# Mutations in a minibinder against an Xre/MbcA/ParS-like antitoxin protein

The target was an antitoxin Xre/MbcA/ParS-like toxin-binding domain-containing protein from Gammaproteobacteria.

Target sequence: MHLIKLSEVNHSEKTLTQAVLQVTQMLGIYHAELARILRVQCSDIGELSNAENIIVINSTAWSQAEKYIELYELLYNLQSGDEALVNNWLRKKNKKLNGTPLYLMVDELRIDDVLEVLKKD

Starting binder sequence: NEPDFENMTLKEFKEFMKERFGEEFENNPVAMEFVEDGKPEEDEDDPEYRRRAATIMRDFYEEFEAAAA

Predicted starting complex, target first:
Amino acid sequence: MHLIKLSEVNHSEKTLTQAVLQVTQMLGIYHAELARILRVQCSDIGELSNAENIIVINSTAWSQAEKYIELYELLYNLQSGDEALVNNWLRKKNKKLNGTPLYLMVDELRIDDVLEVLKKD
Amino acid sequence: NEPDFENMTLKEFKEFMKERFGEEFENNPVAMEFVEDGKPEEDEDDPEYRRRAATIMRDFYEEFEAAAA
């Protein structure tokens, strides 16, 4: 697991798309879950994974992708790059959120709430 | 006519989608990741897990139904 900084990857559609796919792999997130986080269809994610498409700047997917990468950066730093602690944080019920962070991002489209908790830590 | 996805295991969902959509479903790598690479530690009897899985199952079902129209 390695650090990715939003400020270093959000200047190019290709670089941001690659960062999203790397974060997804490092967090063990299914592509179907990523589709919901980015508010795109599962077929759109298939095209990203095959390098047949990119996340378009100023799209909804771009805005969600920036939040997703920022969330990873904050969580990585909070857990000092410990892969087990990062993955456990996403998958354990969180009292401040009254829910599991990953599931709130995927099912409830509440990535902003998860980011807020991480920023207060 | 829509299946009760909340009461469906990943194995049952895979078989349902194979029967209805055939090779289009079986050749979709995003769909196969979901139904074949499911995490062994997750408790399929956990209601939170069931709701989460059902949401994604419904997304696949709706995408494949729309493509078949």

All structures and binding effects described here were predicted by computation, and none was measured in a laboratory.

1. The first mutant had isoleucine in place of Arg52, which lay in binder helix 4 against target Tyr103 and Asp107. With isoleucine present, the predicted hold on the target tightened greatly, and the mutation was kept. Ile52 touched target Tyr103 and Val106, while binder Glu48 gained a hydrogen bond to the target's Thr100 backbone and binder Tyr49 met Tyr103. This partly nonpolar patch probably suited a hydrophobic side chain better than a charged one.

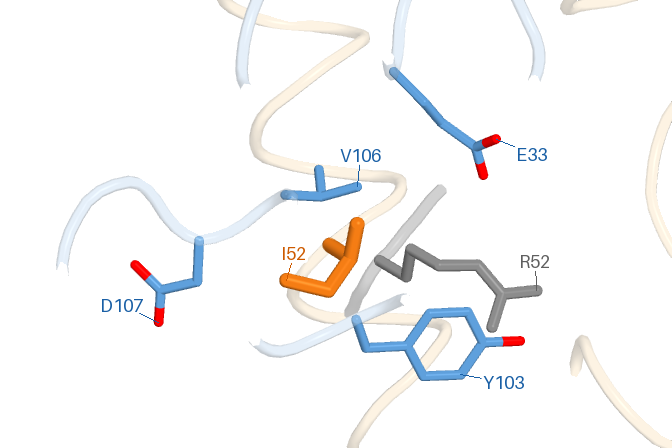
Isoleucine in place of Arg52 near target Glu33, Tyr103, Val106 and Asp107, with the old side chain gray, the new one orange and target residues blue. Here and below, any dashes link polar atoms that lie close in one sampled model; the text counts only contacts that most of the models share.

2. Arginine was put in place of Glu63, a helix 4 residue that touched target Gln41 and hydrogen-bonded to Ser43 and the Cys42 backbone. Computed binding was far weaker than for the best design so far. The binder could not be placed reliably, leaving its contacts unknown. A site that donated hydrogen bonds to a carboxylate may have disfavored a positive charge.

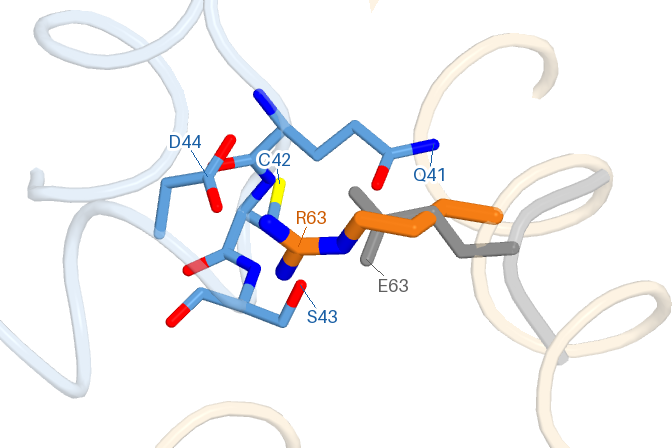
Arginine in place of Glu63, overlaid on the earlier design's pose, near target Gln41, Cys42, Ser43 and Asp44.

3. This mutant had serine in place of Thr55, which rested against target Arg36 from helix 4. Predicted binding strength stayed about the same. Ser55 only grazed Arg36, but binder Ile56 gained contact with it, perhaps offsetting the missing methyl group.

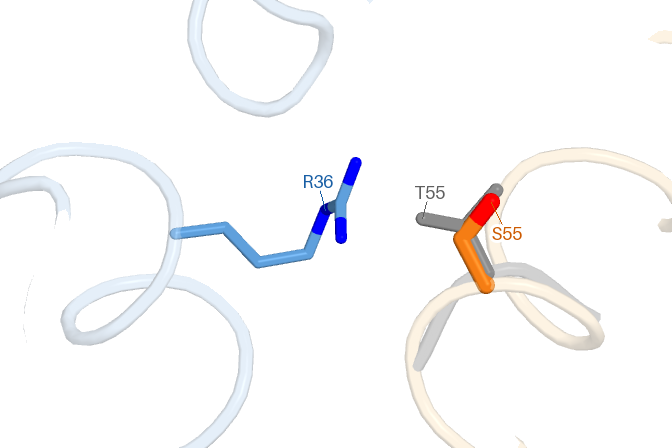
Serine in place of Thr55, beside target Arg36.

4. Tyrosine in place of Ile52 was combined with isoleucine in place of Phe60, both in helix 4. Ile52 had touched target Tyr103 and Val106, and Phe60 target Ala32 and Cys42. The pair was expected to strengthen the complex and was carried forward. Tyr52 kept both partners and added a hydrogen bond to target Glu33, whereas Ile60 scarcely reached the target. Binder Thr55 also gained a hydrogen bond to target Asp107. Tyrosine plausibly helped by pairing a nonpolar ring with a hydroxyl, although neither mutation was tested alone.

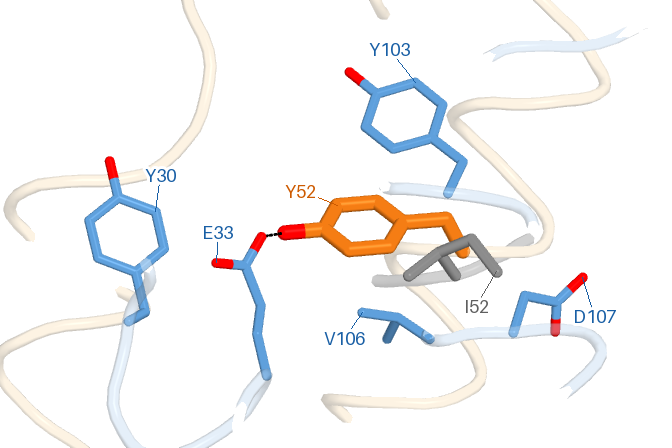
Tyrosine in place of Ile52, near target Tyr30, Glu33, Tyr103, Val106 and Asp107.

5. Phenylalanine was tried in place of Glu63, the binder's hydrogen-bond partner for target Cys42 and Ser43. Against the best design so far, predicted binding was about equivalent. Phe63 lay against Ser43, and binder Asp59 drew against target Arg36. The hydrogen bonds were apparently replaceable by nonpolar contact.

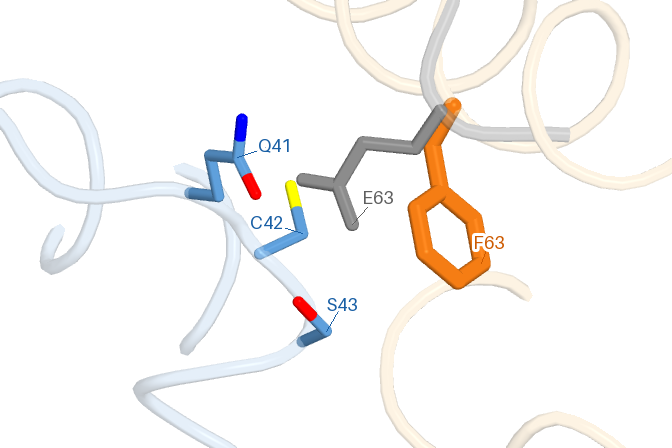
Phenylalanine in place of Glu63, near target Gln41, Cys42 and Ser43.

6. This mutant had leucine in place of Asp46, a loop residue salt-bridged to target Lys93, and tryptophan in place of Thr55, which touched target Arg36 and Asp107. With both swapped in, the design ended up a weaker predicted binder. Leu46 made no lasting contact, Trp55 kept only Arg36, and binder Glu48 also lost its salt bridge to Lys93. Lost charge pairing, added bulk or both could have been responsible.

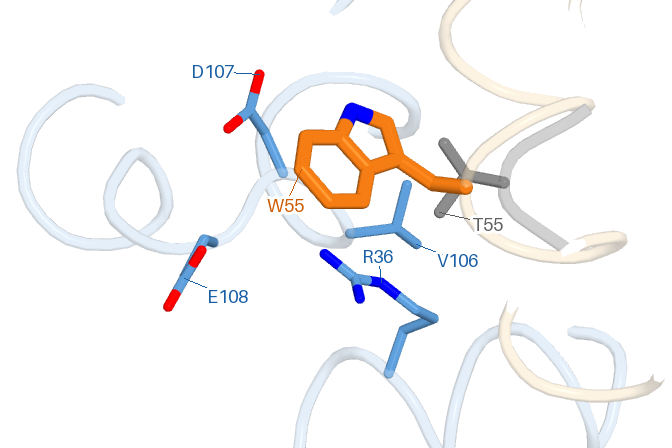
Tryptophan in place of Thr55, near target Arg36, Val106, Asp107 and Glu108.

7. Asparagine was put in place of Tyr49, which leaned on target Tyr103 from helix 4. With asparagine present, the modelled hold loosened. Asn49 still touched Tyr103 and even hydrogen-bonded to it, but other contacts disappeared, including the salt bridge from binder Asp46 to target Lys93. The aromatic ring may have steadied the surrounding interface in a way that a small amide could not.

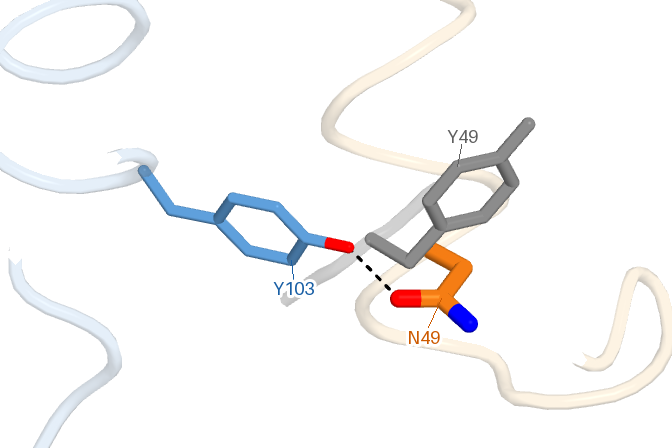
Asparagine in place of Tyr49, beside target Tyr103.

8. This mutant had valine in place of the binder's Glu33, a helix 3 residue that touched target Tyr30 and hydrogen-bonded to both the backbone and side chain of target His31. Computed binding was far weaker. Val33 reached only Tyr30, and binder Val30 parted from target Ala32. Valine's short side chain cannot form hydrogen bonds, so losing the link to His31 was the likely cause.

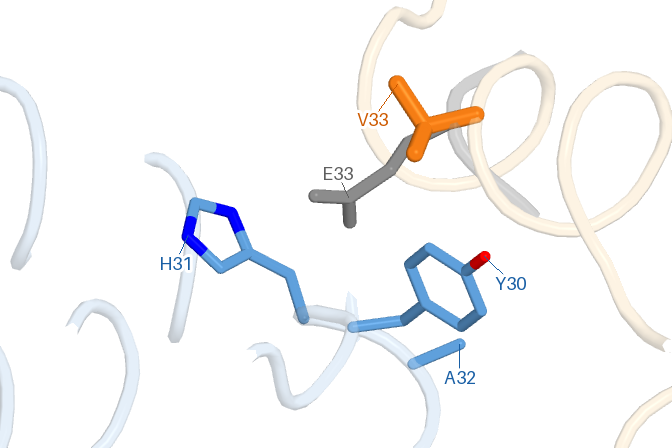
Valine in place of binder Glu33, near target Tyr30, His31 and Ala32.

9. Alanine in place of Thr55 was combined with phenylalanine in place of Glu63. The old residues had hydrogen-bonded to target Asp107 and to target Cys42 and Ser43, respectively. Predicted binding strength persisted at about the same level. Ala55 touched target Arg36 and Phe63 touched Ser43, suggesting that neither set of hydrogen bonds was essential.

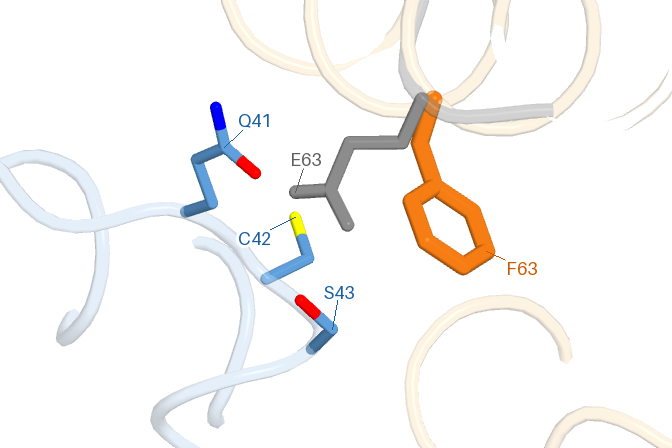
Phenylalanine in place of Glu63, with target Gln41, Cys42 and Ser43.

10. Alanine was next tried alone in place of Thr55, the neighbor of target Arg36 and Asp107. It was expected to leave the complex essentially as stable as before. Ala55 retained contact with Arg36, and binder Asp59 settled against that residue too. As with serine, a small side chain seemed sufficient.

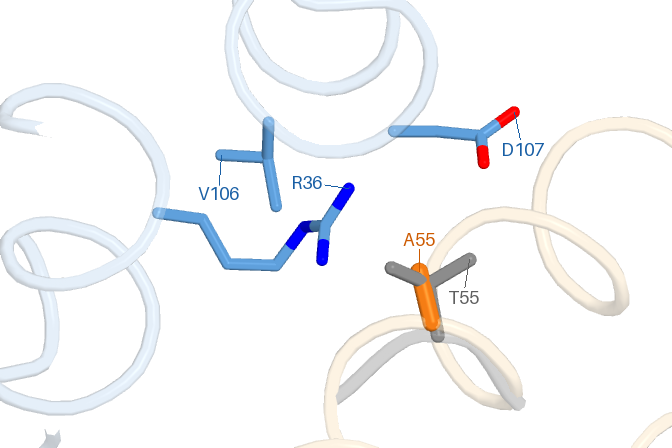
Alanine in place of Thr55, near target Arg36, Val106 and Asp107.

11. Leucine was put in place of Glu48 in helix 4. On the target, the glutamate had formed a salt bridge with Lys93, hydrogen-bonded to Thr100 and touched Gly99 and Tyr103. Against the best design so far, predicted binding was weaker. Leu48 kept only Gly99 and Tyr103, implying that the carboxylate's polar interactions with the target's loop residues mattered.

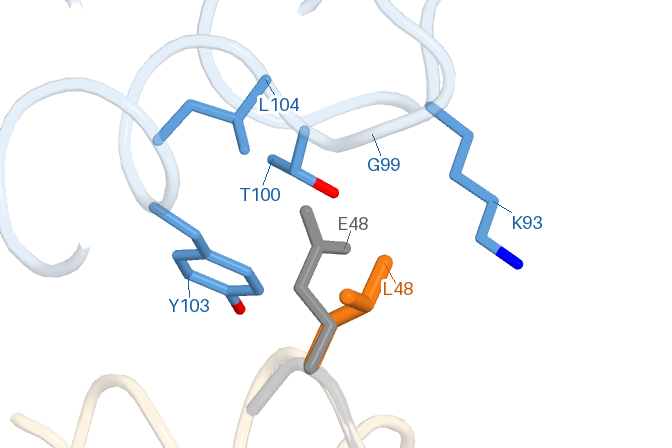
Leucine in place of Glu48, near target Lys93, Gly99, Thr100, Tyr103 and Leu104.

12. This mutant had leucine in place of Glu63, which contacted target Gln41, Cys42 and Ser43. With leucine swapped in, the design was predicted to bind much like the best design so far. Leu63 rested on Ser43, and binder Val30 lost touch with Cys42. Tolerance of two uncharged replacements suggested that arginine's penalty arose from its charge or length.

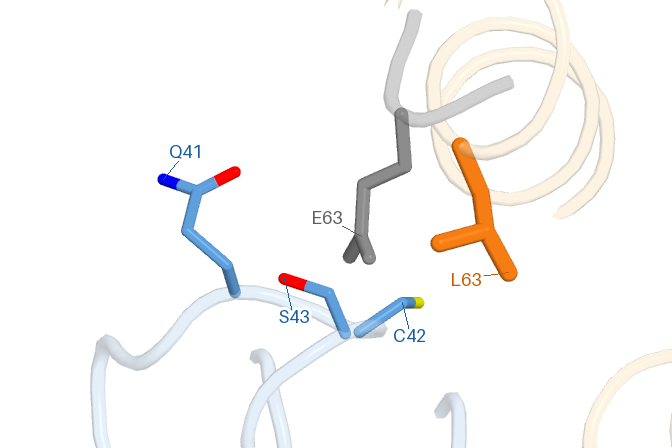
Leucine in place of Glu63, near target Gln41, Cys42 and Ser43.

13. Three mutations came together: glycine in place of Lys39 and aspartate in place of Glu41, both in a loop, and glutamate in place of Pro47 in helix 4. Only Lys39 had made steady contact, touching target Tyr103 near the like-charged target Arg91. With all three present, the predicted hold loosened. None of the new residues engaged the target consistently. Lost contact with Tyr103 or a more flexible backbone may have contributed, but the contacts did not settle the cause.

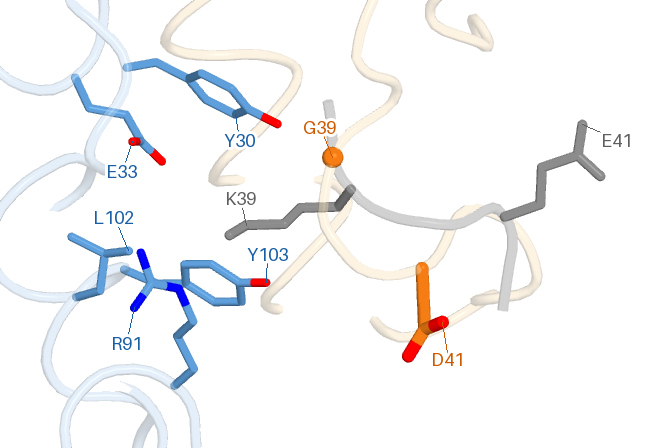
Glycine in place of Lys39 and aspartate in place of Glu41, with target Tyr30, Glu33, Arg91, Leu102 and Tyr103.

14. Alanine in place of binder Glu33 was combined with valine in place of Ile60. The glutamate had hydrogen-bonded to target His31, while Ile60 had only brushed target Ala32 and Cys42. Computed binding was far weaker, and no reliable binding arrangement emerged. This agreed with the earlier cost of replacing binder Glu33, although a contribution from Val60 could not be excluded.

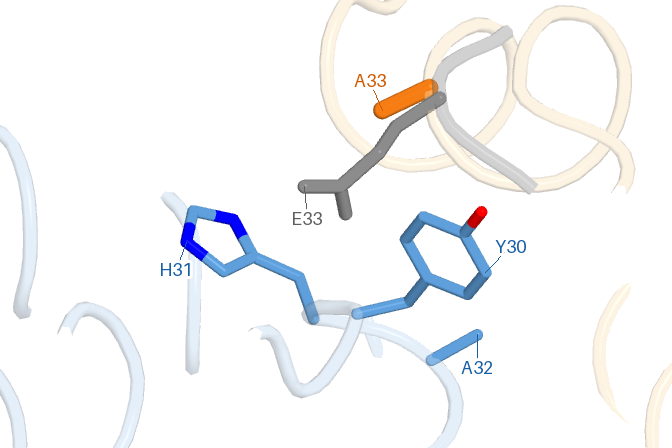
Alanine in place of binder Glu33, with target Tyr30, His31 and Ala32.

15. This mutant had methionine in place of Phe34, which skimmed target Tyr30 and Ala32 from helix 3, and tyrosine in place of Thr55, which touched target Arg36 and Asp107. Predicted binding strength shrank sharply. Met34 lay against Tyr30, and Tyr55 hydrogen-bonded to Arg36 but left Asp107. Binder Val30 and Ile56 lost contact with target Ala32 and Glu33, respectively. A large ring at position 55 may have shifted the interface, though its effect was not isolated.

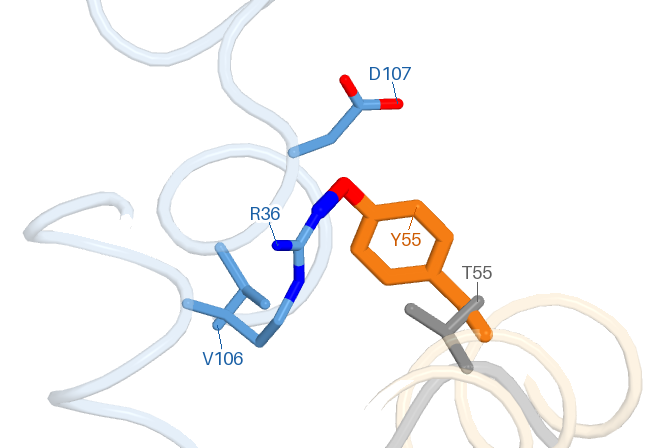
Tyrosine in place of Thr55, near target Arg36, Val106 and Asp107.

16. Tyrosine in place of Phe16 in helix 1 was combined with two loop mutations, aspartate in place of Asn28 and glutamate in place of Lys39. Only Lys39, beside target Tyr103 and Arg91, had made steady contact. The set was expected to strengthen the complex and was kept. No new residue touched the target consistently, but binder Asp37 now hydrogen-bonded to target Tyr30 through its side chain instead of its backbone. Reversing the charge near Arg91 plausibly replaced repulsion with long-range attraction, although no single mutation could be credited.

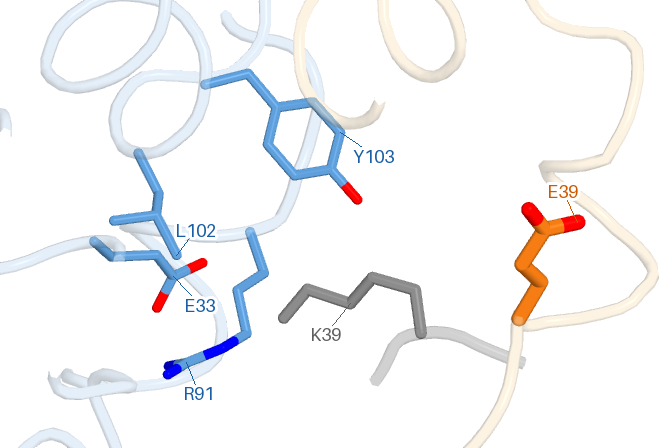
Glutamate in place of Lys39, with target Glu33, Arg91, Leu102 and Tyr103.

Mutant 16 was the best design overall, with a confidently modelled interface and far stronger predicted binding than the starting binder. It carried Tyr16, Asp28, Glu39, Tyr52 and Ile60.

Final binder sequence: NEPDFENMTLKEFKEYMKERFGEEFENDPVAMEFVEDGEPEEDEDDPEYRRYAATIMRDIYEEFEAAAA

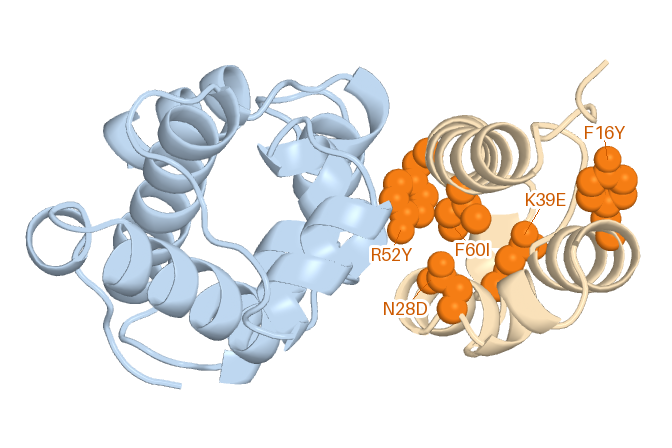
The final complex, with the target pale blue, the binder pale orange and side chains that differ from the start as orange spheres.

The predictions favored a binder that gripped this target through helices 3 and 4. Two binder glutamates appeared central: Glu33, hydrogen-bonded to target His31, and Glu48, paired with target Lys93 and Thr100. The target's Tyr103 and Val106 patch favored tyrosine over asparagine at binder position 49, and isoleucine or tyrosine over arginine at 52. Binder Val30 and Ile56 supplied nonpolar contacts, and Asp46 and Asp59 salt bridges, though none was varied alone.

Binder position 55 tolerated small side chains, and position 63 accepted glutamate, leucine or phenylalanine. The predictions disfavored arginine at 63 and nonpolar replacements at 33 or 48. Less certainly, since the evidence came from combined mutations, they disfavored large aromatic residues at 55 and favored a negative charge near target Arg91.